Scientist: The target is a cupin from Halobacteria, with this sequence: MADSTEVDELVVTELSDTNSTAVEAGRTESVDLSDVSVTRATKEPEWGTDGDRGGAEPDYCQNAHDIYVVSGTLGLELDDGTRTEITAGCAATIPPGHSGWTVGDERLVYLEFDPSE

The starting design is a 92-residue minibinder: QHDDFETMSLDQFIEAAPWAIRRARRKGIPISDDQLRTLDAAQRAINDYHRARRFVKRHGLKGLEGTVERLKAIARTRFERGKAVARELLEQ

Predicted structure:
């Protein structure tokens, strides 16, 4: 294979609507850098809180996440019963087996970091 | 307009799949066991690939690139099938 990955260089990429995908009560924007992808999630106050899950138990996401909350507050429940809120300025590693929602009236914006494709 | 599913990344699929399931259940759209299995397999394969790549990068472990590449290939294959299922559910 050619040495296409041999040289590390400055990579600057603007998040944009061209990489945007709608999700429940929000959207995500994702870009690939060299070895990491950055996803910005923007989620309205309704995200994760409407009578959605039958009002009983949430469906738990089975993927791990590394995030940084830019604004608003992320509510989080783990499948072991742990509940917490992650506020703006906080970084977190979220293990598999979790469910999230937007806390309060402020729109939630957070970044997620994953290996690039 | 643009087709969100044609440009969807692995990372974006991680949120799209559970949303597709929740929305289908809310709307009374039936979801087959095969569809659930396909979505679940894709999510797990992506998680396995991401976990392996993060581990190798954080620890600088040479010699595991072949394993990471195999996990990536599995994740890409299952993602395409999972994406098609998520699209079916969300477009109803």
């Amino acid at each position: 294979m050619a040495d296409s990955t041999e040289v590390d260089e400055l990579v600057v990429t603007e998040l944009s609507d061209t990489n945007s995908t709608a999700v429940e009560a929000g959207r995500t924007e994702s870009v690939d850098l060299s070895d990491v992808s950055v996803t910005r999630a923007t989620k309205e106050p309704e995200w994760g809180t409407d009578g959605d899950r039958g009002g009983a138990e949430p469906d738990y996401c089975q993927n791990a996440h590394d995030i940084y909350v830019v604004s608003g507050t992320l509510g989080l429940e783990l499948d072991d019963g742990t509940r917490t809120e992650i506020t703006a300025g906080c970084a977190a590693t979220i293990p598999p087996g979790h469910s999230g929602w937007t806390v309060g009236d402020e729109r939630l914006v957070y970044l997620e970091f994953d290996p690039s494709e | 307009q643009h087709d969100d599913f044609e440009t969807m990344s692995l990372d974006q699929f991680i949120e799209a799949a559970p949303w597709a399931i929740r929305r289908a259940r809310r709307k009374g759209i039936p979801i087959s066991d095969d569809q659930l299995r396909t979505l679940d397999a894709a999510q797990r394969a992506i998680n396995d690939y991401h976990r392996a790549r993060r581990f190798v990068k954080r620890h600088g472990l040479k010699g595991l690139e072949g394993t990471v590449e195999r996990l990536k290939a599995i994740a890409r294959t299952r993602f395409e099938r999972g994406k098609a299922v998520a699209r079916e559910l969300l477009e109803q």

How does it sit on the target?

Colleague: Every structure here, and every gain, loss or tie, is a computed estimate rather than a measurement. The binder's first helix lies against the target's strands, touching T21, V23, S30 and K43. Its second helix meets target N63 and the stretch around D114 and P115, and its third reaches the target's terminal E117. Several binder arginines pair with acidic target side chains.

Scientist: What happens in round one, with I14Y and E15V?

Colleague: In the first helix, I14 rests against target N63, while E15 touches target V23 and forms a salt bridge with K43. The variant is predicted to bind worse, so the starting design remains the parent, the best design so far. No reliable pose emerges. Losing the charge pair or adding a bulky ring could be responsible.

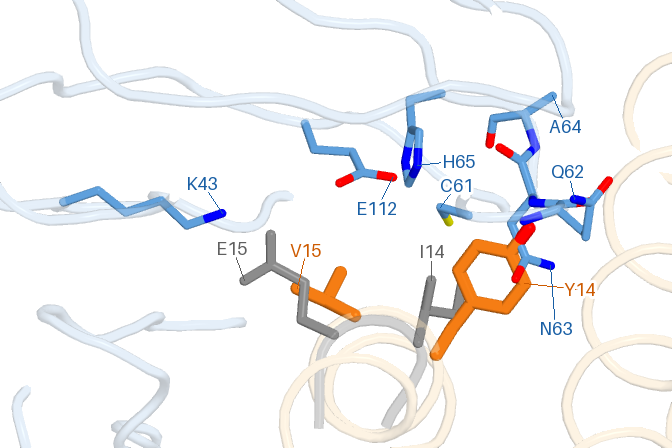
E15V and I14Y overlaid on the parent's pose near target K43 and N63, with old side chains gray, new ones orange and target residues blue. The close-ups each come from a single predicted structure, whose polar contacts are dashed; a bond that most other predictions lack is treated as absent in the text.

Scientist: And Q43R alone?

Colleague: Q43, in the second helix, hydrogen-bonds to target N63 through its backbone. Predicted binding is worse, and the binder's placement is uncertain. Arginine has the same backbone groups, so that contact does not explain the result.

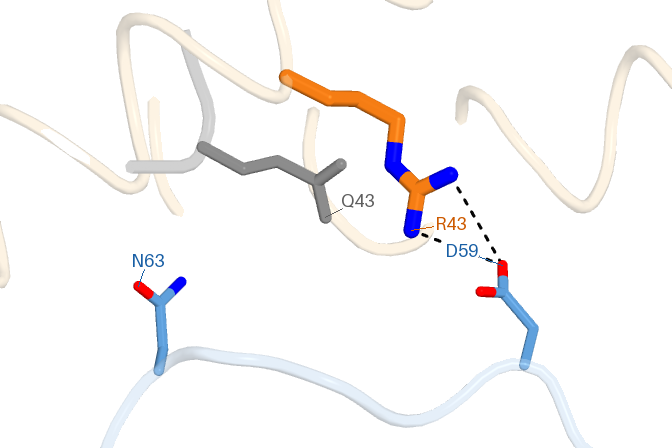
Q43R beside target D59 and N63.

Scientist: Round three combines M8T and N47S.

Colleague: M8, in the loop before the first helix, grazes target T21, and N47 in the second helix leans on target N63. This pair is predicted to bind worse, with no settled pose. Serine may be too short to cover N63, but its effect cannot be separated from that of M8T.

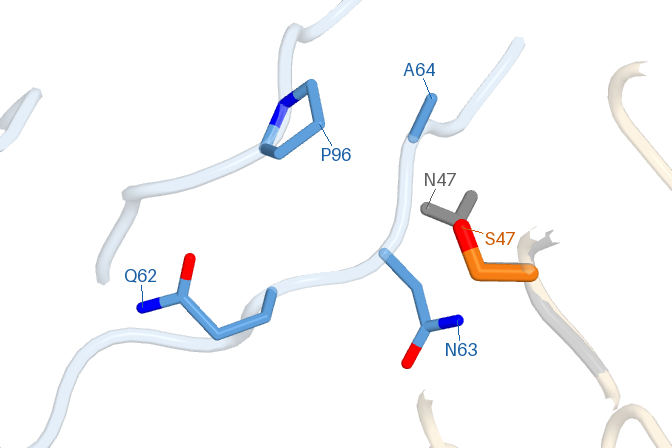
N47S overlaid on the parent's pose near target Q62, N63 and A64.

Scientist: What about Q12L with Q43S?

Colleague: Q12, in the first helix, hydrogen-bonds to the target's T21 and the backbone of N19 and T28, and touches S30. Q43 has its backbone bond to target N63. The prediction is worse binding, without a dependable pose. Leucine's side chain cannot make hydrogen bonds, which may matter in such polar surroundings.

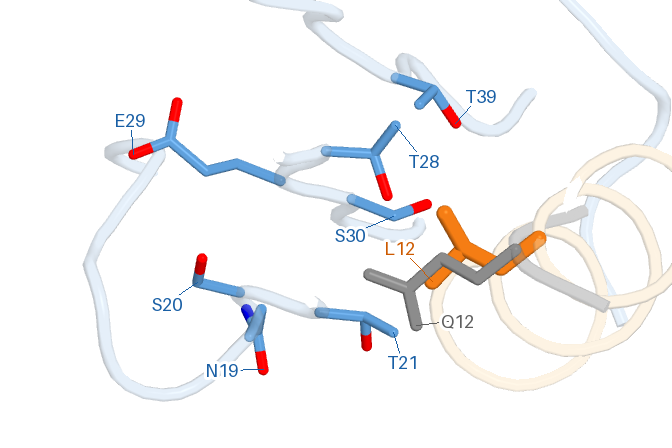
Q12L overlaid on the parent's pose among target N19, T21, T28 and S30.

Scientist: Round five is D4N.

Colleague: D4, in the opening loop, lies against target T21 and hydrogen-bonds to the backbone of A22. This variant is predicted to bind better and becomes the parent. N4 bonds to the backbone of target T18 instead, while binder D3 takes over the bond to target A22 and binder W19 settles against that alanine. An amide can donate hydrogen bonds as well as accept them, which may let the loop rearrange.

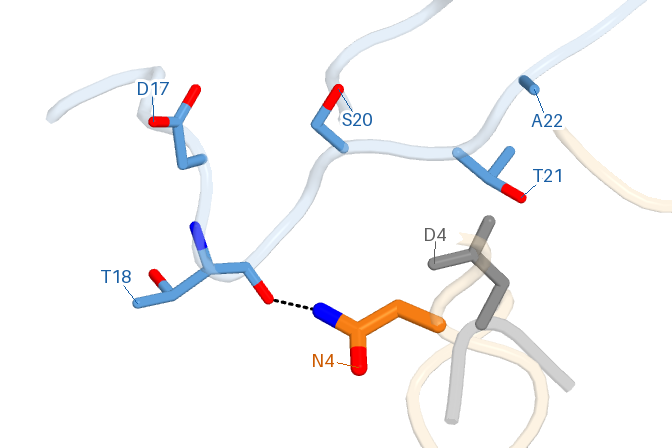
D4N near target T18, T21 and A22.

Scientist: Then D3V and L10F?

Colleague: D3 holds that bond to target A22, and L10, early in the first helix, touches target E117. Predicted binding is far better, and both substitutions carry forward. V3 only brushes the target, but binder H2 now pairs backbone to backbone with target A22, and N4 engages target T21. F10 stays against target E117 and adds a backbone hydrogen bond, although binder R53 loses its bond to target S116. The loop probably fits the strand more closely, but neither substitution can take sole credit.

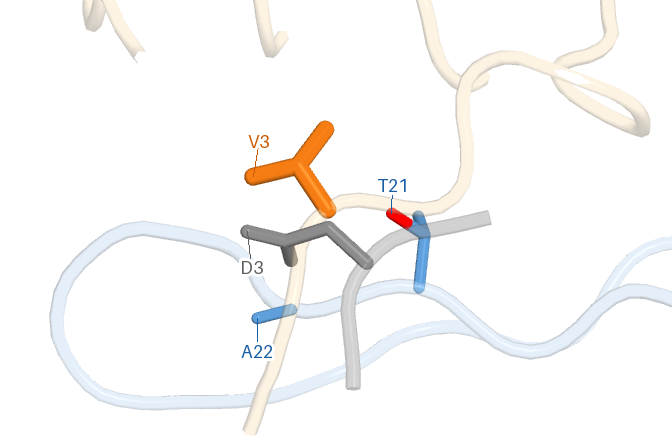
D3V beside target T21 and A22.

Scientist: How do I14P and R54K fare?

Colleague: I14 now only grazes target C61 and N63. R54, in the second helix, forms a salt bridge with the target's D114, bonds to the backbone of A64 and F113, and rests on P115. The variant is predicted to bind far worse and cannot be placed reliably. Proline may distort the helix, and lysine keeps the charge without arginine's spread of hydrogen-bond donors.

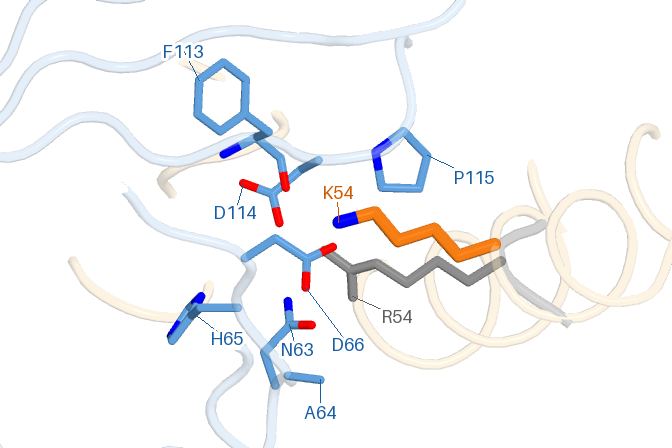
R54K overlaid on the parent's pose near target A64, F113, D114 and P115.

Scientist: Round eight has F10N, Q12R and K72S.

Colleague: F10 and the third helix's K72 both touch target E117, while Q12 sits among target N19, T21, T28 and S30. Far worse binding is predicted, with no clear pose. Two smaller side chains may leave E117 uncovered, and arginine may be too long for the glutamine's site.

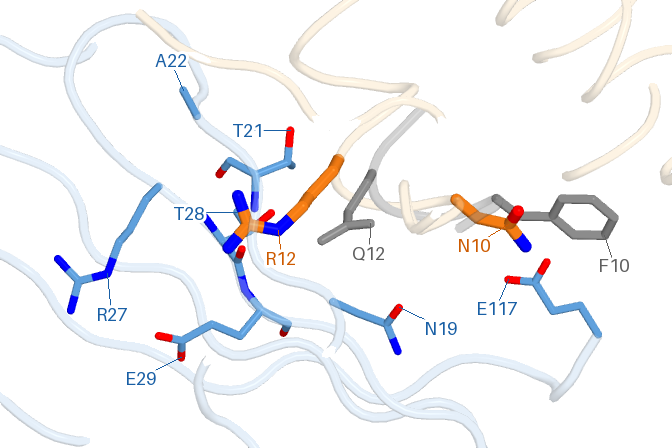
Q12R and F10N overlaid on the parent's pose near target N19, T21, T28 and E117.

Scientist: What does S9Y do?

Colleague: S9, just before the first helix, hydrogen-bonds to target S30. This single substitution is predicted to bind far worse. The pose is unresolved, but a large ring probably cannot fit where serine's small hydroxyl approaches the strand.

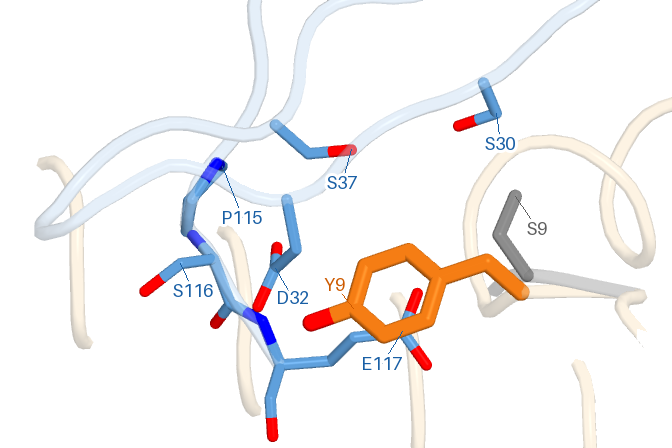
S9Y overlaid on the parent's pose near target S30, D32 and S37.

Scientist: And H50W with R54Y?

Colleague: H50, in the second helix, bonds to target N63 and touches P115, a turn away from R54 and its salt bridge to target D114. The pair is predicted to bind worse. The binder shifts, putting W50 against target C61, Q62 and N63, and Y54 against target A64 and P96. New bonds form to target N63, but binder S9 and F10 lose their partners. The rings seem to find another surface at the expense of the original fit.

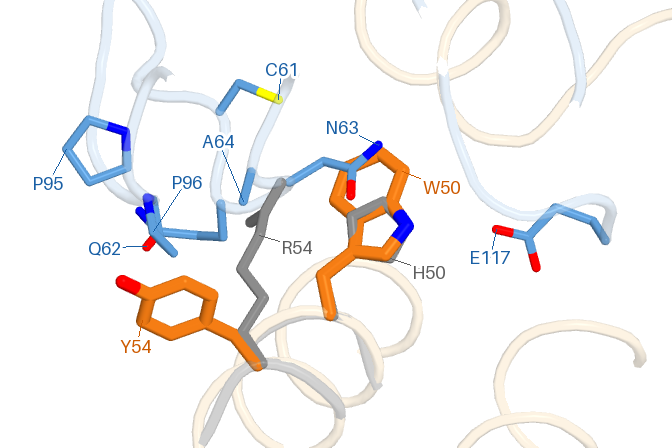
R54Y and H50W near target Q62, N63, A64 and P96, with the parent overlaid on the new pose.

Scientist: Round eleven pairs I14V with R54M.

Colleague: I14 is at the fringe of target C61 and N63, and R54 holds target D114 and nearby backbone. Here predicted binding is far worse. V14 keeps the faint contacts, while M54 retains only target P115. The pose shifts, and binder D11, R26 and Y49 lose contacts too. Losing arginine's polar interactions is the likelier cause.

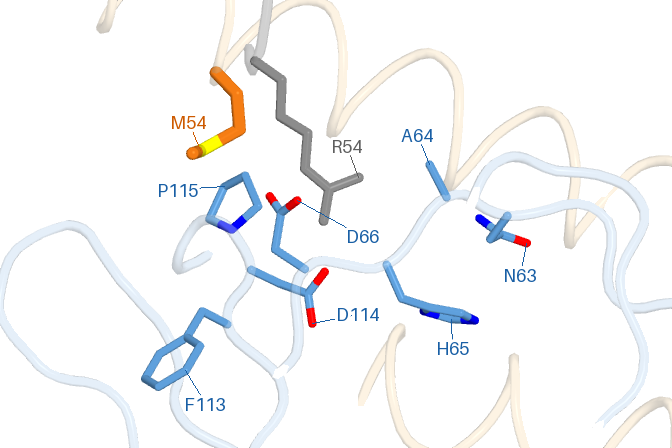
R54M near target A64, F113, D114 and P115.

Scientist: What about Y49H and R54F?

Colleague: Y49, in the second helix, lies on target P115 and bonds to the backbone of S116, close to where R54 meets target D114. The variant is predicted to bind worse. H49 has no lasting contact, and F54 moves to target A64 and P96. As with tyrosine there, the binder shifts, gaining contacts at target N63 while its S9 and F10 let go. That resemblance suggests a large ring at position 54 favors the displaced pose.

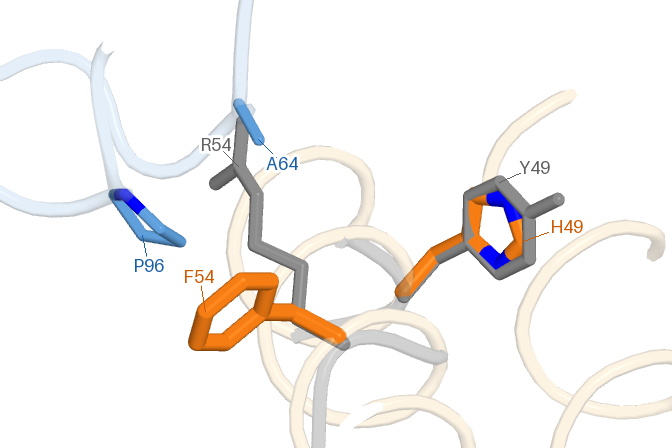
R54F and Y49H with target A64 and P96, and the parent overlaid on the new pose.

Scientist: Next is W19N.

Colleague: W19, in the first helix, spreads over target A22, V23 and E24. With asparagine, the design is predicted to bind far worse and has no trustworthy pose. A small polar amide presumably cannot replace the broad ring covering that partly nonpolar patch.

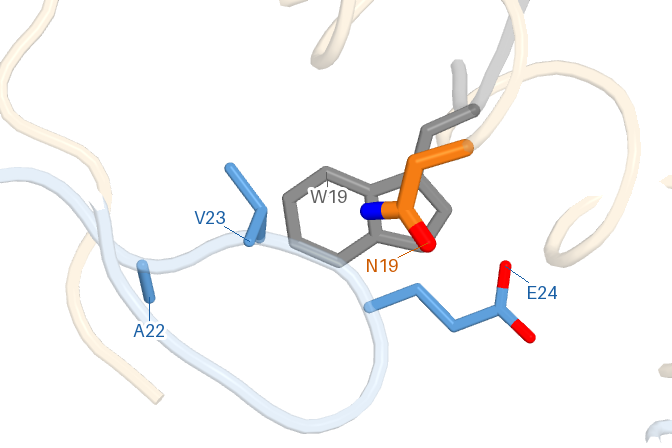
W19N beside target A22, V23 and E24.

Scientist: Round fourteen brings D11T and R53A.

Colleague: D11, in the first helix, bonds to target S37 but sits near the like charges of target E112 and D114. Binder R53, in the second helix, pairs with target D35 and touches P115. Better binding is predicted, and this becomes the parent. T11 rests on target T39 and hydrogen-bonds to D114, while A53 still touches target P115. Replacing repulsion with a hydrogen bond plausibly outweighs the lost salt bridge, though neither substitution appears alone.

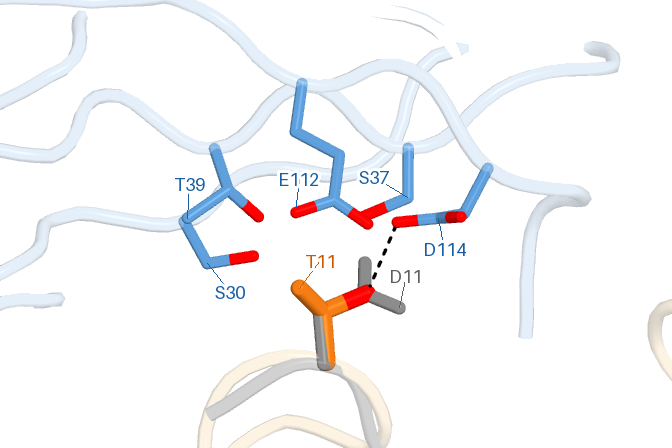
D11T among target S37, T39, E112 and D114.

Scientist: What of Q12E, I14V and P18A?

Colleague: All are in the first helix. Q12 bonds to target N19 and T28, I14 skims target C61 and N63, and P18 skims target D59. The variant is predicted to bind about the same, so the parent stays. E12 keeps the packing and the bond to target T28's side chain, but loses the bonds to target backbone. V14 hardly touches, and A18 has no steady contact. Glutamate's similar shape may be enough. Valine's apparent harmlessness also points toward R54M as the trouble in round eleven.

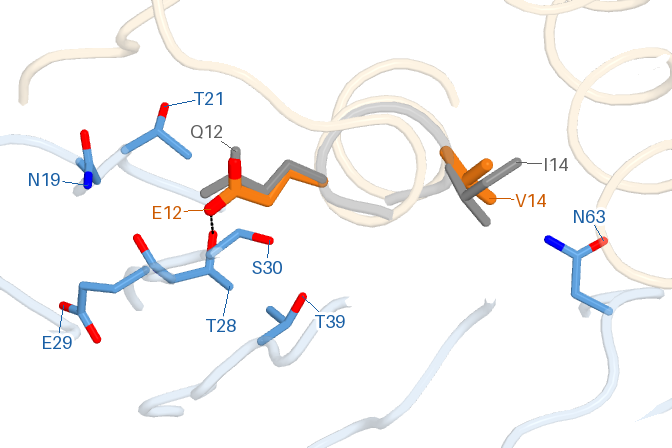
Q12E and I14V near target T21, T28, S30 and N63.

Scientist: And F10H with W19K?

Colleague: F10 holds target E117, and W19 covers target A22 through E24. Predicted binding gets worse. H10 preserves phenylalanine's contacts, but K19 reaches only target E24, which loses its salt bridge to binder R22. Binder N47 also stops packing against target N63. Losing the tryptophan is the likelier cause, in line with W19N.

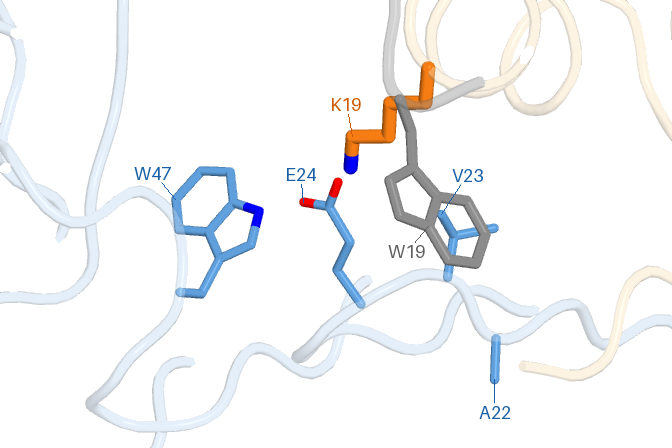
W19K near target A22, V23, E24 and W47.

Scientist: Round seventeen is R22V and H50S.

Colleague: R22, in the first helix, forms salt bridges with target E24 and D59, and H50 lies against target D114 and P115. This design is predicted to bind far worse. V22 makes no persistent contact, and S50 keeps only target P115. Lost charge pairing and reduced packing could both contribute.

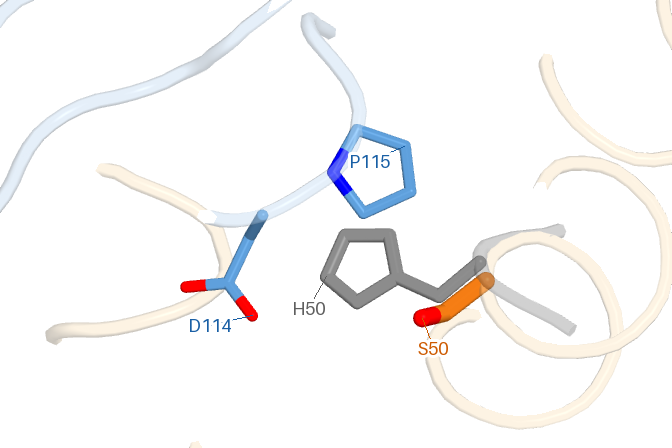
H50S beside target D114 and P115.

Scientist: How about R22N and R54H?

Colleague: R22 pairs with those same acids, while R54 in this parent pairs with target D66 and D114 and touches P115. The prediction is far worse binding. N22 just grazes target D59, and H54 retains only target P115. Polar but largely uncharged side chains seem unable to stand in for arginine against these acidic patches.

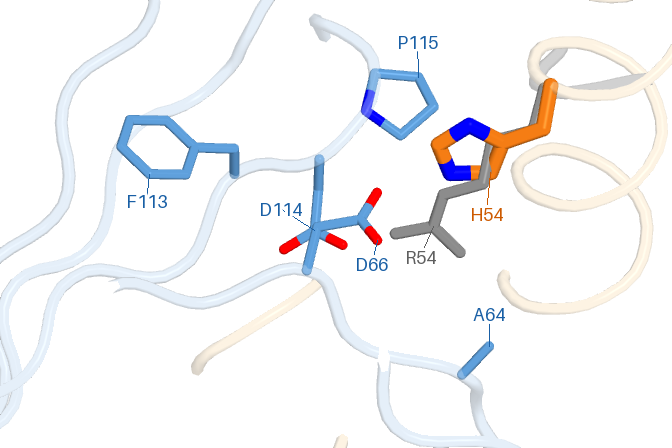
R54H near target D66, D114 and P115.

Scientist: What happens with T7G, I14Q and A16V?

Colleague: T7, in the opening loop, brushes target T18 through S20. In the first helix, I14 brushes target C61 and N63, and A16 has no steady contact. The variant is predicted to bind better, and all three substitutions are kept. G7 has no lasting contact, Q14 lightly touches target N63, and V16 just reaches target A22 and V23. Binder E15 gains a hydrogen bond to target Y110. A subtle adjustment of the helix is possible, but such faint contacts do not really explain the gain.

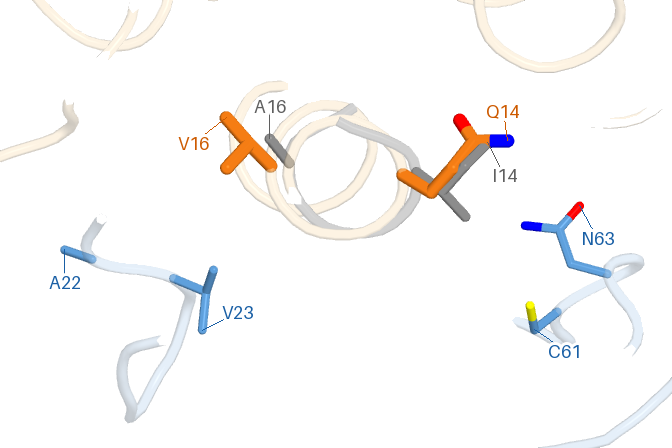
I14Q and A16V near target A22, V23, C61 and N63.

Scientist: Which design ranks best overall?

Colleague: That one, carrying D3V, D4N, T7G, L10F, D11T, I14Q, A16V and R53A. It is predicted to bind far better than the starting design, and its interface is modelled with confidence.

Its sequence is: QHVNFEGMSFTQFQEVAPWAIRRARRKGIPISDDQLRTLDAAQRAINDYHRAARFVKRHGLKGLEGTVERLKAIARTRFERGKAVARELLEQ

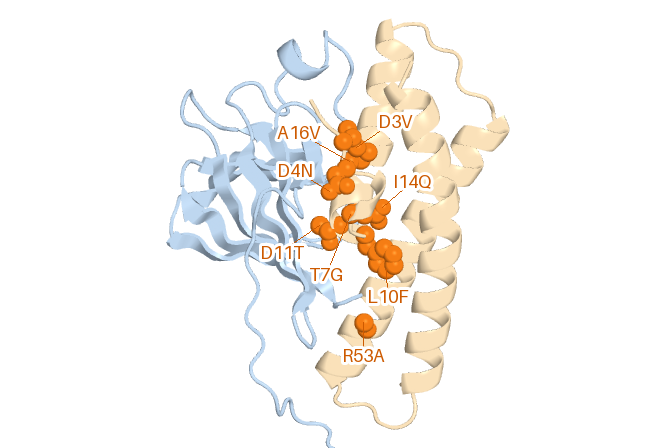
The whole final complex, with the target pale blue, the binder pale orange and side chains that differ from the start as orange spheres.

Scientist: So what does this target want from a binder?

Colleague: The predictions favor a close fit along the target's T21 to E24. The binder's opening loop supplies backbone hydrogen bonds there, with asparagine preferred to aspartate at position 4, and W19 supplies a broad aromatic face. Nearby they favor a small hydroxyl at binder position 9 for target S30, a polar side chain of glutamine's shape at 12, and probably glutamate at 15 for target K43 and Y110.

They also favor arginine at binder position 22, facing target E24 and D59, and at 54, facing target D114, with a neutral hydrogen-bonding residue at 11. The rings of binder F10, Y49 and H50 cover the target's end, from D114 to E117. Not every salt bridge is needed, since the best design has alanine at 53.

The things to avoid are bulk at binder position 9, a negative charge at 11, losing the ring at 19, arginine at 43, and replacing the arginines at 22 or 54. Single substitutions support the preferences at 4, 9, 19 and 43. The rest are inferred from combined substitutions and their modelled contacts.